The target was a cupin domain protein from Acetobacteraceae: MADSVRLAAADVAATPFVIPGAEGEFRIQVLNEDTARGVVTTIVHIPPGGRIPAHSHTKGAEMHYVLSGDLIDGGERLGPGAFLTHPAGMVHGPHESEGGAQVLTVQQWQSTDGDFDFHPA

The starting binder was a nanobody (VHH): DVQLVESGGGLVQAGGSLRLSCAASGFTFSKSIMYWGRQAPGKGREWVSGITYDGSVTAYASSVKGRFTISRDNAKNTLYLQMNNLKPEDTALYYCAKARGPFPSSAYWGQGTQVTVSS

A model of the two together, with the target as the first chain:
């Protein structure tokens, strides 16, 4: 059995995060990895003017909760407290931010052998 | 089995340059996001640089941006780090990492190559 995780996000380093086709310098804090279920919980830091192109995921749904700033998802502006999810296989995005954003994500991990589950549209 | 073998480290004077290589095997290199990390004595691991599978996006820690360049040769299954204008604070064990998915924290890591920068 995995042990309980208790941490403050301020104690988790934000590291650079490279995303195929993206514009801007993204950073990520990994809060938890459940390798048995293939699920990762993170805070993504979207830079001002950052853009992730439209894409899909095949392994599971993408979940986002806006912690700060503005998230523009497929043209719809979402502020702090907004929640969204996109089912597996659905093309979504682009994800953008004008002033920058921090977004809590829960997302299915790709295989341990493998590719980032990120399929440009 | 994932295998990552770093080389190219050594002793260099401040202001000098080194080029690190990482030979990769046991996985599809051309479909993997790759990172360089480092660990100085008595400190935790620090993320240094990352590159997407096709090289279209690169990223750098602020401490090395403008001085270090990550690149890859997918035909040779090799990751590179060109380090210019080296500083004593760059002294560390440098290792390459294959990401599990897009994230550096669950990466497979090599054993590393030592870089020592003298003042």
């Amino acid at each position: 059995m995995a042990d309980s995780v208790r941490l403050a996000a301020a104690d988790v380093a934000a590291t650079p995060f490279v995303i195929p086709g993206a514009e801007g310098e993204f950073r990520i804090q990994v809060l938890n990895e459940d390798t048995a279920r293939g699920v990762v919980t993170t805070i993504v830091h979207i830079p001002p003017g950052g853009r992730i192109p439209a894409h899909s995921h095949t392994k599971g749904a993408e979940m986002h909760y806006v912690l700060s700033g503005d998230l523009i998802d497929g043209g719809e502006r979402l502020g702090p407290g907004a929640f969204l999810t996109h089912p597996a296989g659905m093309v979504h995005g682009p994800h953008e931010s004008e002033g920058g954003a921090q977004v809590l994500t829960v997302q299915q991990w790709q295989s341990t052998d493998g590719d980032f589950d990120f399929h440009p549209a | 089995d994932v295998q990552l073998v770093e080389s190219g480290g050594g002793l260099v004077q401040a202001g000098g340059s080194l080029r690190l290589s990482c030979a990769a095997s046991g996985f599809t290199f051309s479909k993997s996001i790759m990172y360089w990390g480092r660990q100085a004595p008595g400190k935790g691991r620090e993320w240094v640089s990352g590159i997407t599978y096709d090289g279209s996006v690169t990223a750098y820690a602020s401490s090395v941006k403008g001085r270090f360049t990550i690149s890859r040769d997918n035909a040779k299954n090799t990751l590179y780090l060109q380090m210019n204008n080296l500083k004593p604070e760059d002294t560390a064990l440098y290792y390459c990492a294959k990401a599990r998915g897009p994230f550096p924290s669950s990466a497979y890591w090599g054993q590393g190559t030592q870089v020592t920068v003298s003042s």

Residues are numbered sequentially along each chain, not by an antibody scheme. The site included a largely nonpolar target loop from Thr15 to Ala22, strand residues Ile28, Val30, Glu33 and Val40, and loop residues between Trp109 and Phe116.

At the start, the binder's CDR1 and CDR2 loops lay against target Val18 and Pro20, while CDR3 reached target Phe17, Trp109 and the strands. In the framework, Lys65 formed a salt bridge with target Glu25. All structures and effects on binding here were computed, so they are plausible estimates rather than measurements.

## Design 1: Ile33Phe, Thr52Met, Pro102Ile

The variant with Ile33Phe, Thr52Met and Pro102Ile looked, in prediction, like a worse binder than the start. Originally, CDR1 Ile33 had touched target Val18 and Phe116, CDR2 Thr52 the target stretch from Val18 to Pro20, and CDR3 Pro102 target Phe17 and Phe116. The variant could not be placed reliably, and no single swap could be blamed. The start remained the running best.

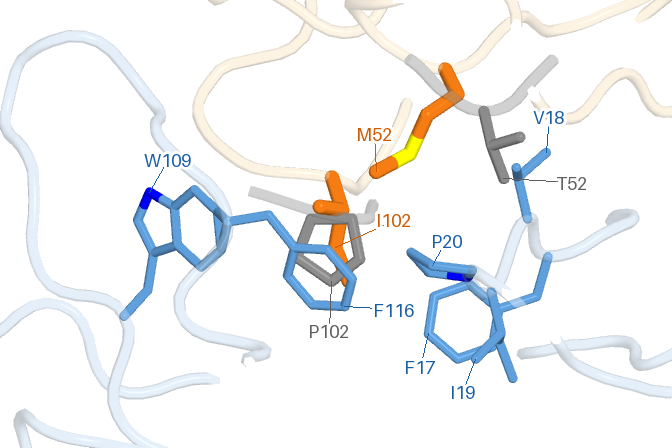
Pro102Ile and Thr52Met near target Phe17, Val18, Pro20 and Phe116, with old side chains gray, new ones orange and target residues blue. Throughout, dashed lines are the polar contacts of just the one model drawn; the discussion ignores those that don't recur across predictions.

## Design 2: Ile51Phe

Carrying Ile51Phe, the binder was predicted to bind worse than the running best. Ile51, in CDR2, had only grazed target Val18, and the variant's pose was uncertain, so the contacts did not explain the loss.

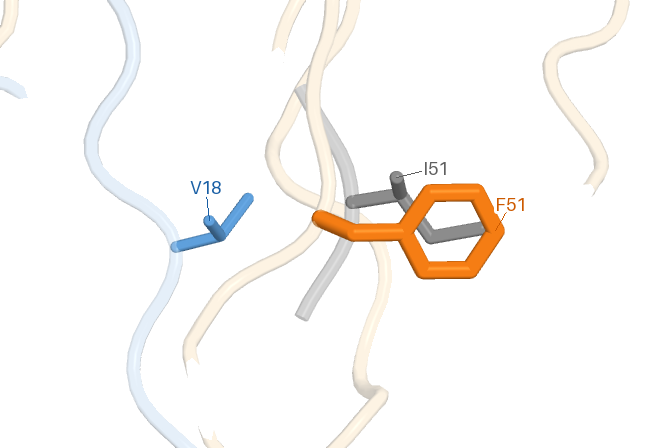
Ile51Phe beside target Val18, with the variant laid onto the earlier pose.

## Design 3: Thr52Asp

The Thr52Asp variant was a stronger predicted binder than the running best. Threonine had rested against target Val18, Ile19 and Pro20, whereas aspartate kept only Pro20. A short, charged side chain may suit this edge of the target loop, although the contacts alone did not account for the gain. The swap was carried forward.

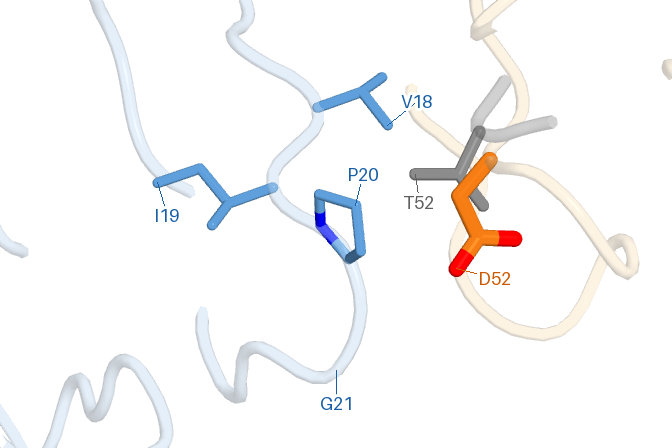
Thr52Asp beside target Val18, Ile19, Pro20 and Gly21.

## Design 4: Lys31Leu, Ile33Leu, Tyr35Trp

Following Lys31Leu, Ile33Leu and Tyr35Trp in CDR1, the binder was expected to bind about as strongly as before. Leu33 retained target Pro20 and Phe116 but lost Val18. Lys31 and Tyr35 had brushed target Asp115 and Val18 respectively, and their replacements made no lasting contact.

Elsewhere, binder Asp52 gained a hydrogen bond to the backbone of target Gly21, and binder Arg100 replaced Gly101 in bonding to target Gly114. Gains and losses may have cancelled. The swaps were not kept.

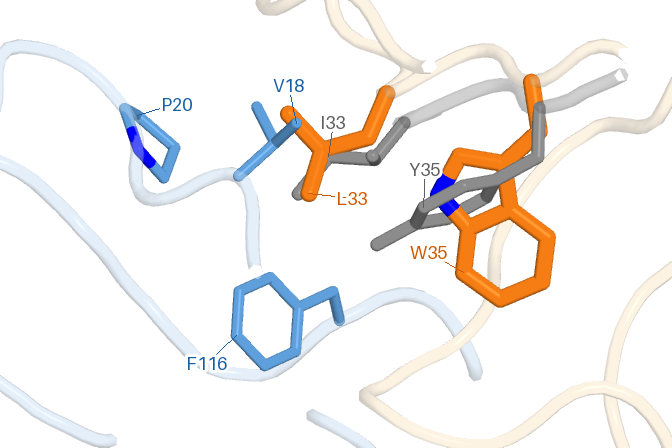
Ile33Leu and Tyr35Trp near target Val18, Pro20 and Phe116.

## Design 5: Ile33Ala, Lys98Asn, Pro102Phe

Applied to the running best, Ile33Ala, Lys98Asn and Pro102Phe strongly disfavored predicted binding. Alanine offered less surface where Ile33 had met target Val18, Pro20 and Phe116. In CDR3, neutral asparagine could not reproduce Lys98's salt bridge with target Asp115, and phenylalanine added bulk where Pro102 had met target Phe17, Trp109 and Phe116. Any of these could have mattered, but no dependable pose emerged.

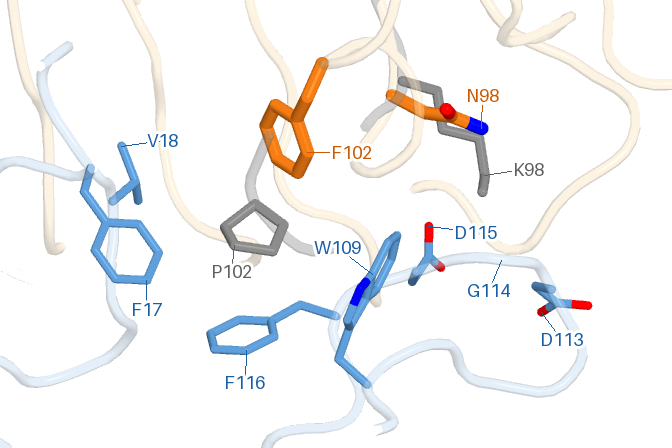
Pro102Phe and Lys98Asn laid onto the earlier pose, near target Phe17, Trp109, Asp115 and Phe116.

## Design 6: Phe103Leu

The Phe103Leu variant looked like neither a better nor a worse binder in the model. The CDR3 ring had lain against target Ile28, Val30, Val40, Thr42 and Trp109, while leucine reached Val30, Glu33 and Val40. A smaller hydrophobic side chain apparently sufficed on these strands. The running best kept Phe103.

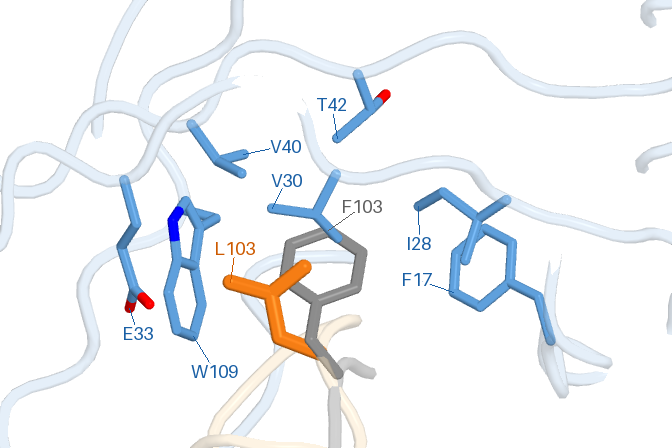
Phe103Leu among target Ile28, Val30, Glu33, Val40 and Trp109.

## Design 7: Asp52Met

Carrying Asp52Met, the binder was computed to bind worse than the running best. Aspartate had leaned on target Pro20, while the methionine variant had no clear placement. Since aspartate had also surpassed threonine, the position may favor a compact, negatively charged group, though no salt bridge was seen.

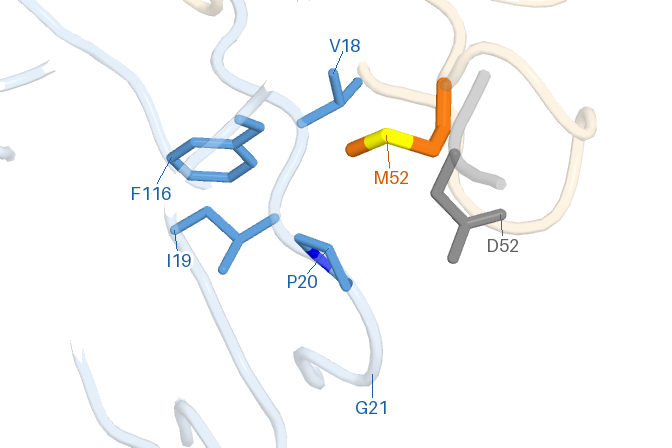
Asp52Met near target Val18, Ile19, Pro20 and Gly21.

## Design 8: Ser32His, Pro102Leu, Phe103Leu

The variant with Ser32His, Pro102Leu and Phe103Leu was modelled as a stronger binder than the running best. In CDR1, His32 gave up serine's hydrogen bond to target Asp115 and only skimmed Gly114 and Asp115. Leu102 retained target Phe17 and Phe116 and exchanged Trp109 for Pro20, while Leu103 settled on target Val40 and Trp109.

Binder Tyr35 now lay against target Val18 and hydrogen-bonded to its backbone. Binder Tyr53 gained target Phe116, and binder Trp47 lost target Pro16. The new hydrogen bond may have helped, but no swap could be credited alone. All three were carried forward.

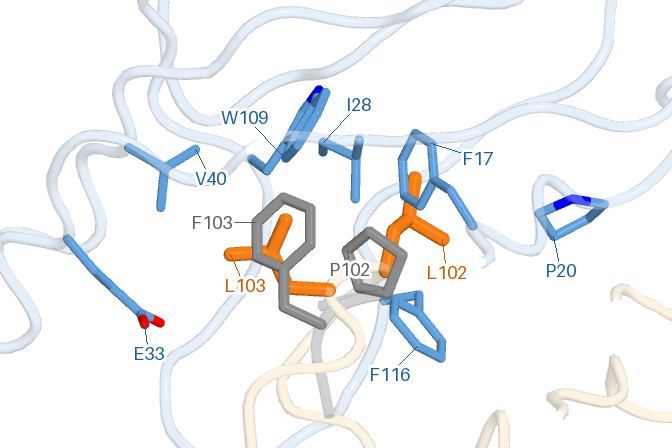
Phe103Leu and Pro102Leu near target Phe17, Pro20, Val40, Trp109 and Phe116.

## Design 9: Lys31Leu

Following Lys31Leu, the binder was predicted to bind far more weakly. Lys31 had made only glancing contact with target Phe116, and the variant could not be positioned with confidence, leaving the drop unexplained. The same swap had been tolerated in design 4, so its effect probably depended on the surrounding sequence.

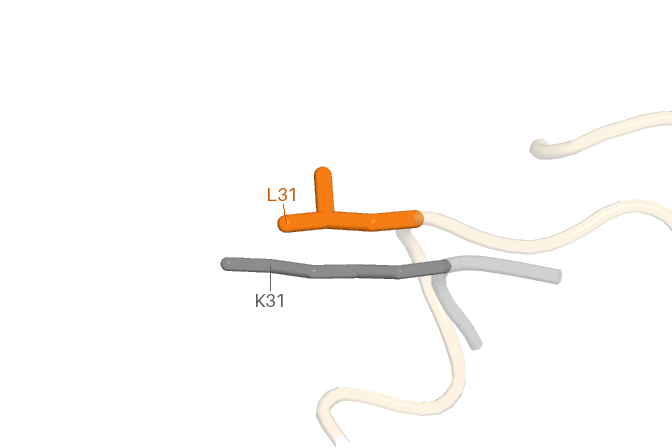
Lys31Leu, with no target residue close enough to be drawn.

## Design 10: Leu102Trp

Applied to the running best, Leu102Trp heavily disfavored modelled binding. Tryptophan kept target Phe116 but left Phe17 and Pro20 for Ile28 and Val40. Binder Tyr35 lost its packing and hydrogen bond with target Val18, and binder Trp47 replaced Ala59 against target Pro16. The large ring may have shifted the binder along the target loop.

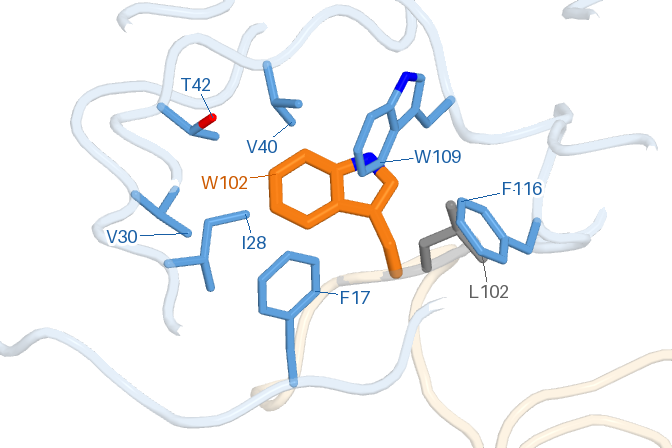
Leu102Trp among target Phe17, Ile28, Val40 and Phe116.

## Design 11: Leu102Gly

The Leu102Gly variant looked, by computation, like a far better binder than the running best. Leucine had pressed against target Phe17, Pro20 and Phe116, yet glycine merely grazed Phe17, Val18 and Phe116. Binder Tyr53 also lost target Phe116.

Added contact therefore could not explain the gain. Glycine has no side chain and allows backbone angles that other residues disfavor, which may have let CDR3 settle with less strain. This became the running best.

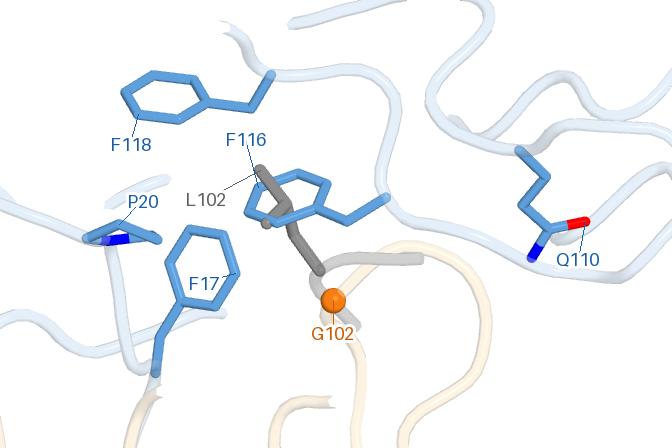
Leu102Gly near target Phe17, Pro20 and Phe116.

## Design 12: Tyr35Phe, Gly50Ala, Tyr53Asn

Carrying Tyr35Phe, Gly50Ala and Tyr53Asn, the binder was expected to bind far worse. Phe35 lacked the hydroxyl needed to bond to the backbone of target Val18, and lost the packing there too. In CDR2, Ala50 brushed target Val18 as glycine had, while Asn53 scarcely reached target Pro20, where tyrosine had rested.

Binder Ile33 also lost target Pro20. New hydrogen bonds from binder His32 to target Asp113 and Asp115 evidently did not compensate, though each swap's share of the loss was unknown.

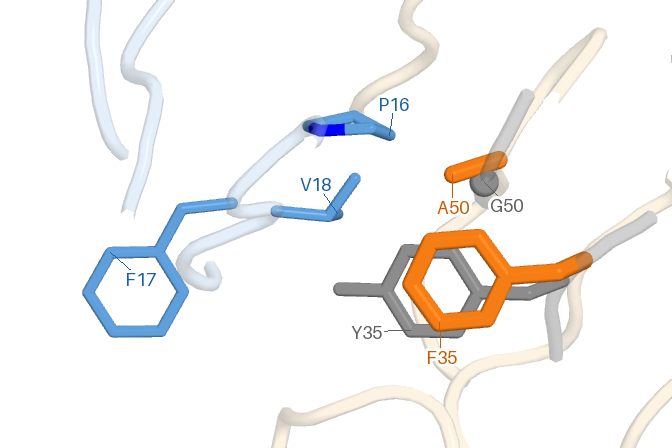
Tyr35Phe and Gly50Ala beside target Pro16, Phe17 and Val18.

## Design 13: Val57Tyr

The Val57Tyr variant was about equal to the running best in predicted binding. Valine, in CDR2, had covered target Val18 and Pro20. Tyrosine touched target Val18, Ile19 and Ala22 and hydrogen-bonded to the backbone of Gly24. Its longer reach may only have offset leaving Pro20, and valine stayed.

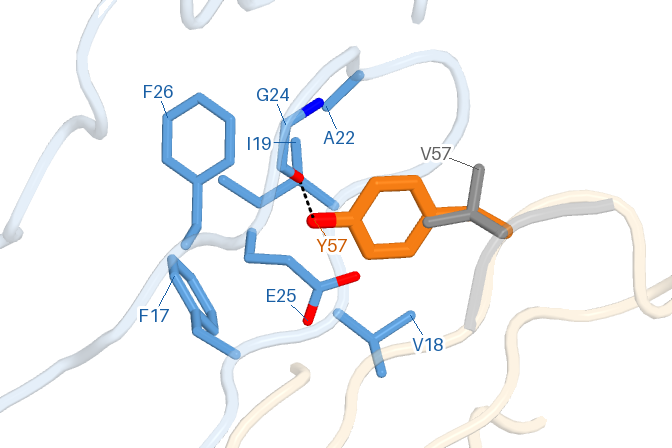
Val57Tyr near target Val18, Ile19, Ala22 and Gly24.

## Design 14: Arg100Lys

Following Arg100Lys, the modelled binder held the target about as strongly as before. Arginine, in CDR3, had lain along target Thr35 and Gln110, whereas lysine formed a salt bridge with target Glu33. Either long, positive side chain seemed to suit this polar patch, and arginine was retained.

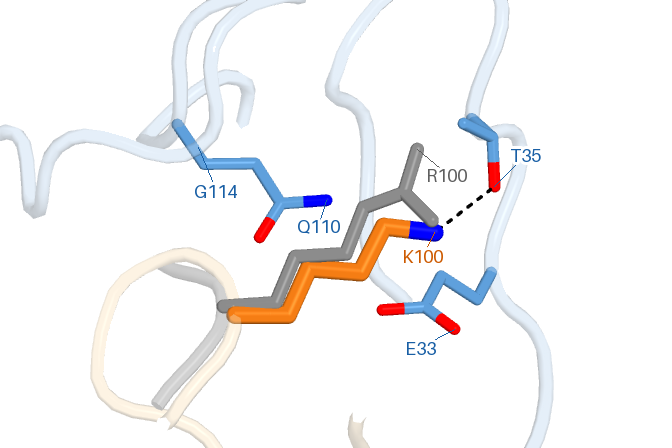
Arg100Lys near target Glu33, Thr35 and Gln110.

## Design 15: Pro104Phe

Applied to the running best, Pro104Phe greatly disfavored computed binding. Proline, in CDR3, had lightly touched target Thr15 and Pro16, and phenylalanine found no stable partner. Binder Tyr35 lost its hydrogen bond to target Val18, while binder Trp47 moved from target Thr15 to Pro16, which binder Ala59 left. Proline restricts the backbone, so its value may have lain in shaping the loop.

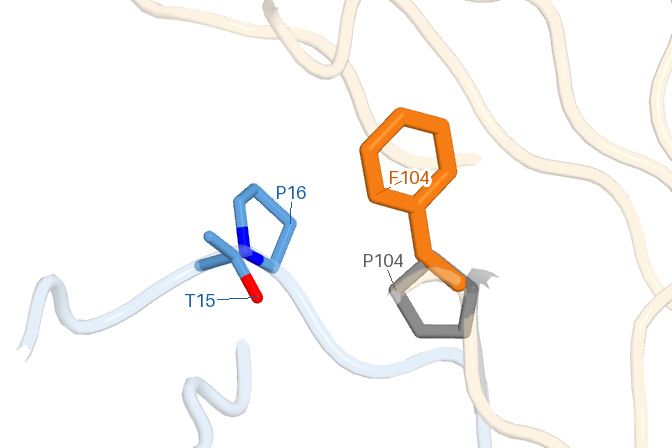
Pro104Phe beside target Thr15 and Pro16.

## Design 16: Gly101Leu

The Gly101Leu variant looked like a much worse binder in prediction. Glycine, in CDR3, had formed a backbone-to-backbone hydrogen bond with target Gly114. Leucine preserved it and added contact with target Glu33, Val40 and Trp109. However, binder Leu103 lost target Trp109 and binder Arg100 lost target Gln110, suggesting that the new side chain displaced its neighbors.

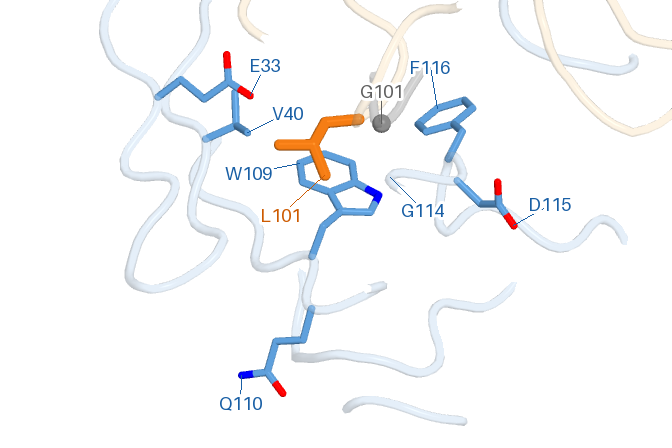
Gly101Leu among target Glu33, Val40, Trp109 and Gly114.

## Design 17: Gly101Thr

Carrying Gly101Thr, the binder was predicted to bind far worse than the running best. Threonine lost the backbone bond to target Gly114 and took over target Gln110 from binder Arg100. Binder Leu103 left target Val30, which binder Ser105 now touched. Threonine branches close to the backbone and may have forced CDR3 to rearrange.

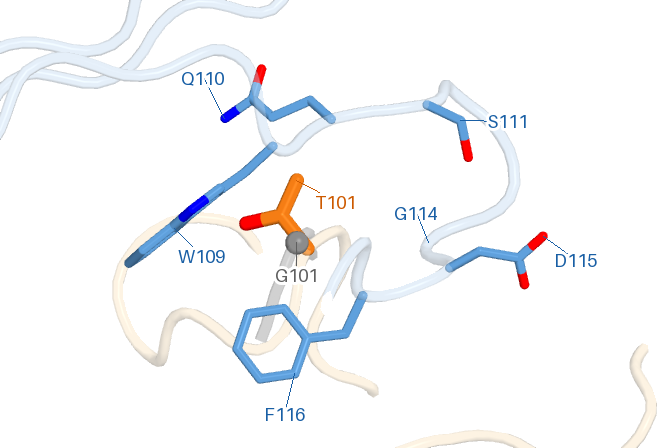
Gly101Thr near target Trp109, Gln110 and Gly114.

## Design 18: Gly101Lys

The Gly101Lys variant was a weaker binder than the running best, as modelled. Lysine formed a salt bridge with target Glu33 and lay against Trp109 and Gln110, but the bond to target Gly114 disappeared and binder Arg100 again lost Gln110. The charge pairing may have softened the loss relative to leucine and threonine. Together, these swaps suggested little room for a side chain here.

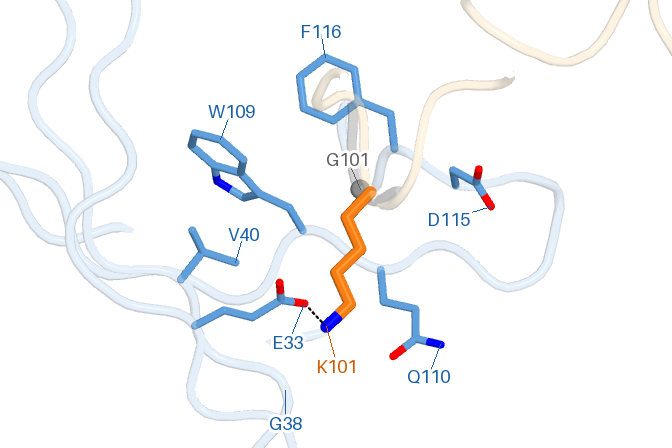
Gly101Lys near target Glu33, Trp109 and Gln110.

## Design 19: Gly102Pro

Following Gly102Pro, the binder was expected to bind much more weakly. Restoring the original proline brought contact with target Phe17 and Trp109, where glycine had hardly touched the surface. Yet binder Tyr35 lost its hold on target Val18, and binder Trp47 lost target Thr15. This fitted the inference that position 102 needed smallness or flexibility more than packing.

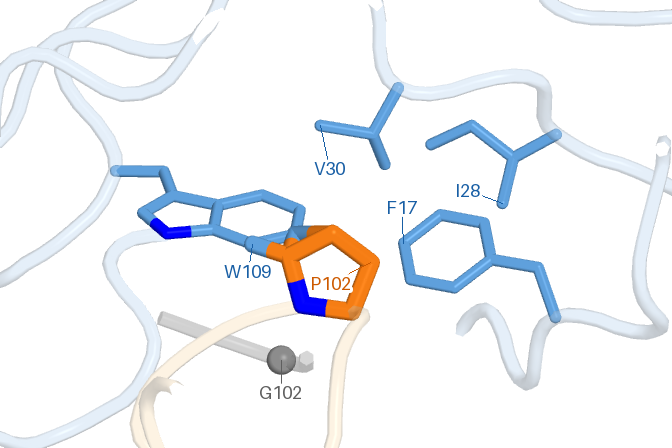
Gly102Pro near target Phe17, Ile28, Val30 and Trp109, with the earlier binder laid onto the new pose.

## The overall best and the target's preferences

Design 11 was the overall best, with far better predicted binding than the start and a confidently modelled interface. It differed from the start by Ser32His, Thr52Asp, Pro102Gly and Phe103Leu.

Its sequence was: DVQLVESGGGLVQAGGSLRLSCAASGFTFSKHIMYWGRQAPGKGREWVSGIDYDGSVTAYASSVKGRFTISRDNAKNTLYLQMNNLKPEDTALYYCAKARGGLPSSAYWGQGTQVTVSS

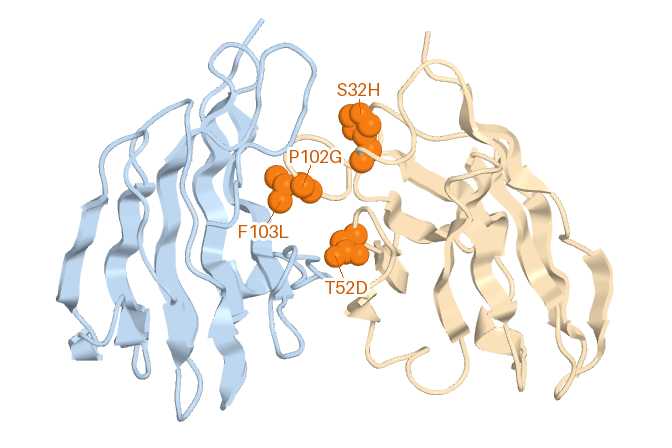
The whole final complex, with the target pale blue, the binder pale orange and side chains that differ from the start as orange spheres.

The predictions favored nonpolar cover for target Val18 and Pro20, supplied by binder Ile33, Tyr53 and Val57, with aspartate nearby at 52. They also favored tyrosine at 35: once its bond to the Val18 backbone had formed, every design that lost it fared far worse, although other contacts always changed too. Binder Trp47, Ala59 and Lys65 extended the interface to target Thr15, Pro16 and Glu25.

In CDR3, the predictions favored arginine or lysine at 100, glycine at 101 bonding to target Gly114, glycine at 102 and proline at 104. A hydrophobic residue at 103, leucine in the best design, covered target Phe17, Val30, Val40 and Trp109. They disfavored side chains at 101, tryptophan or proline at 102, phenylalanine at 51 or 104, methionine at 52 and a lone swap to leucine at 31. At 101 and 102, extra packing repeatedly came with lost contacts elsewhere and weaker predicted binding than glycine gave.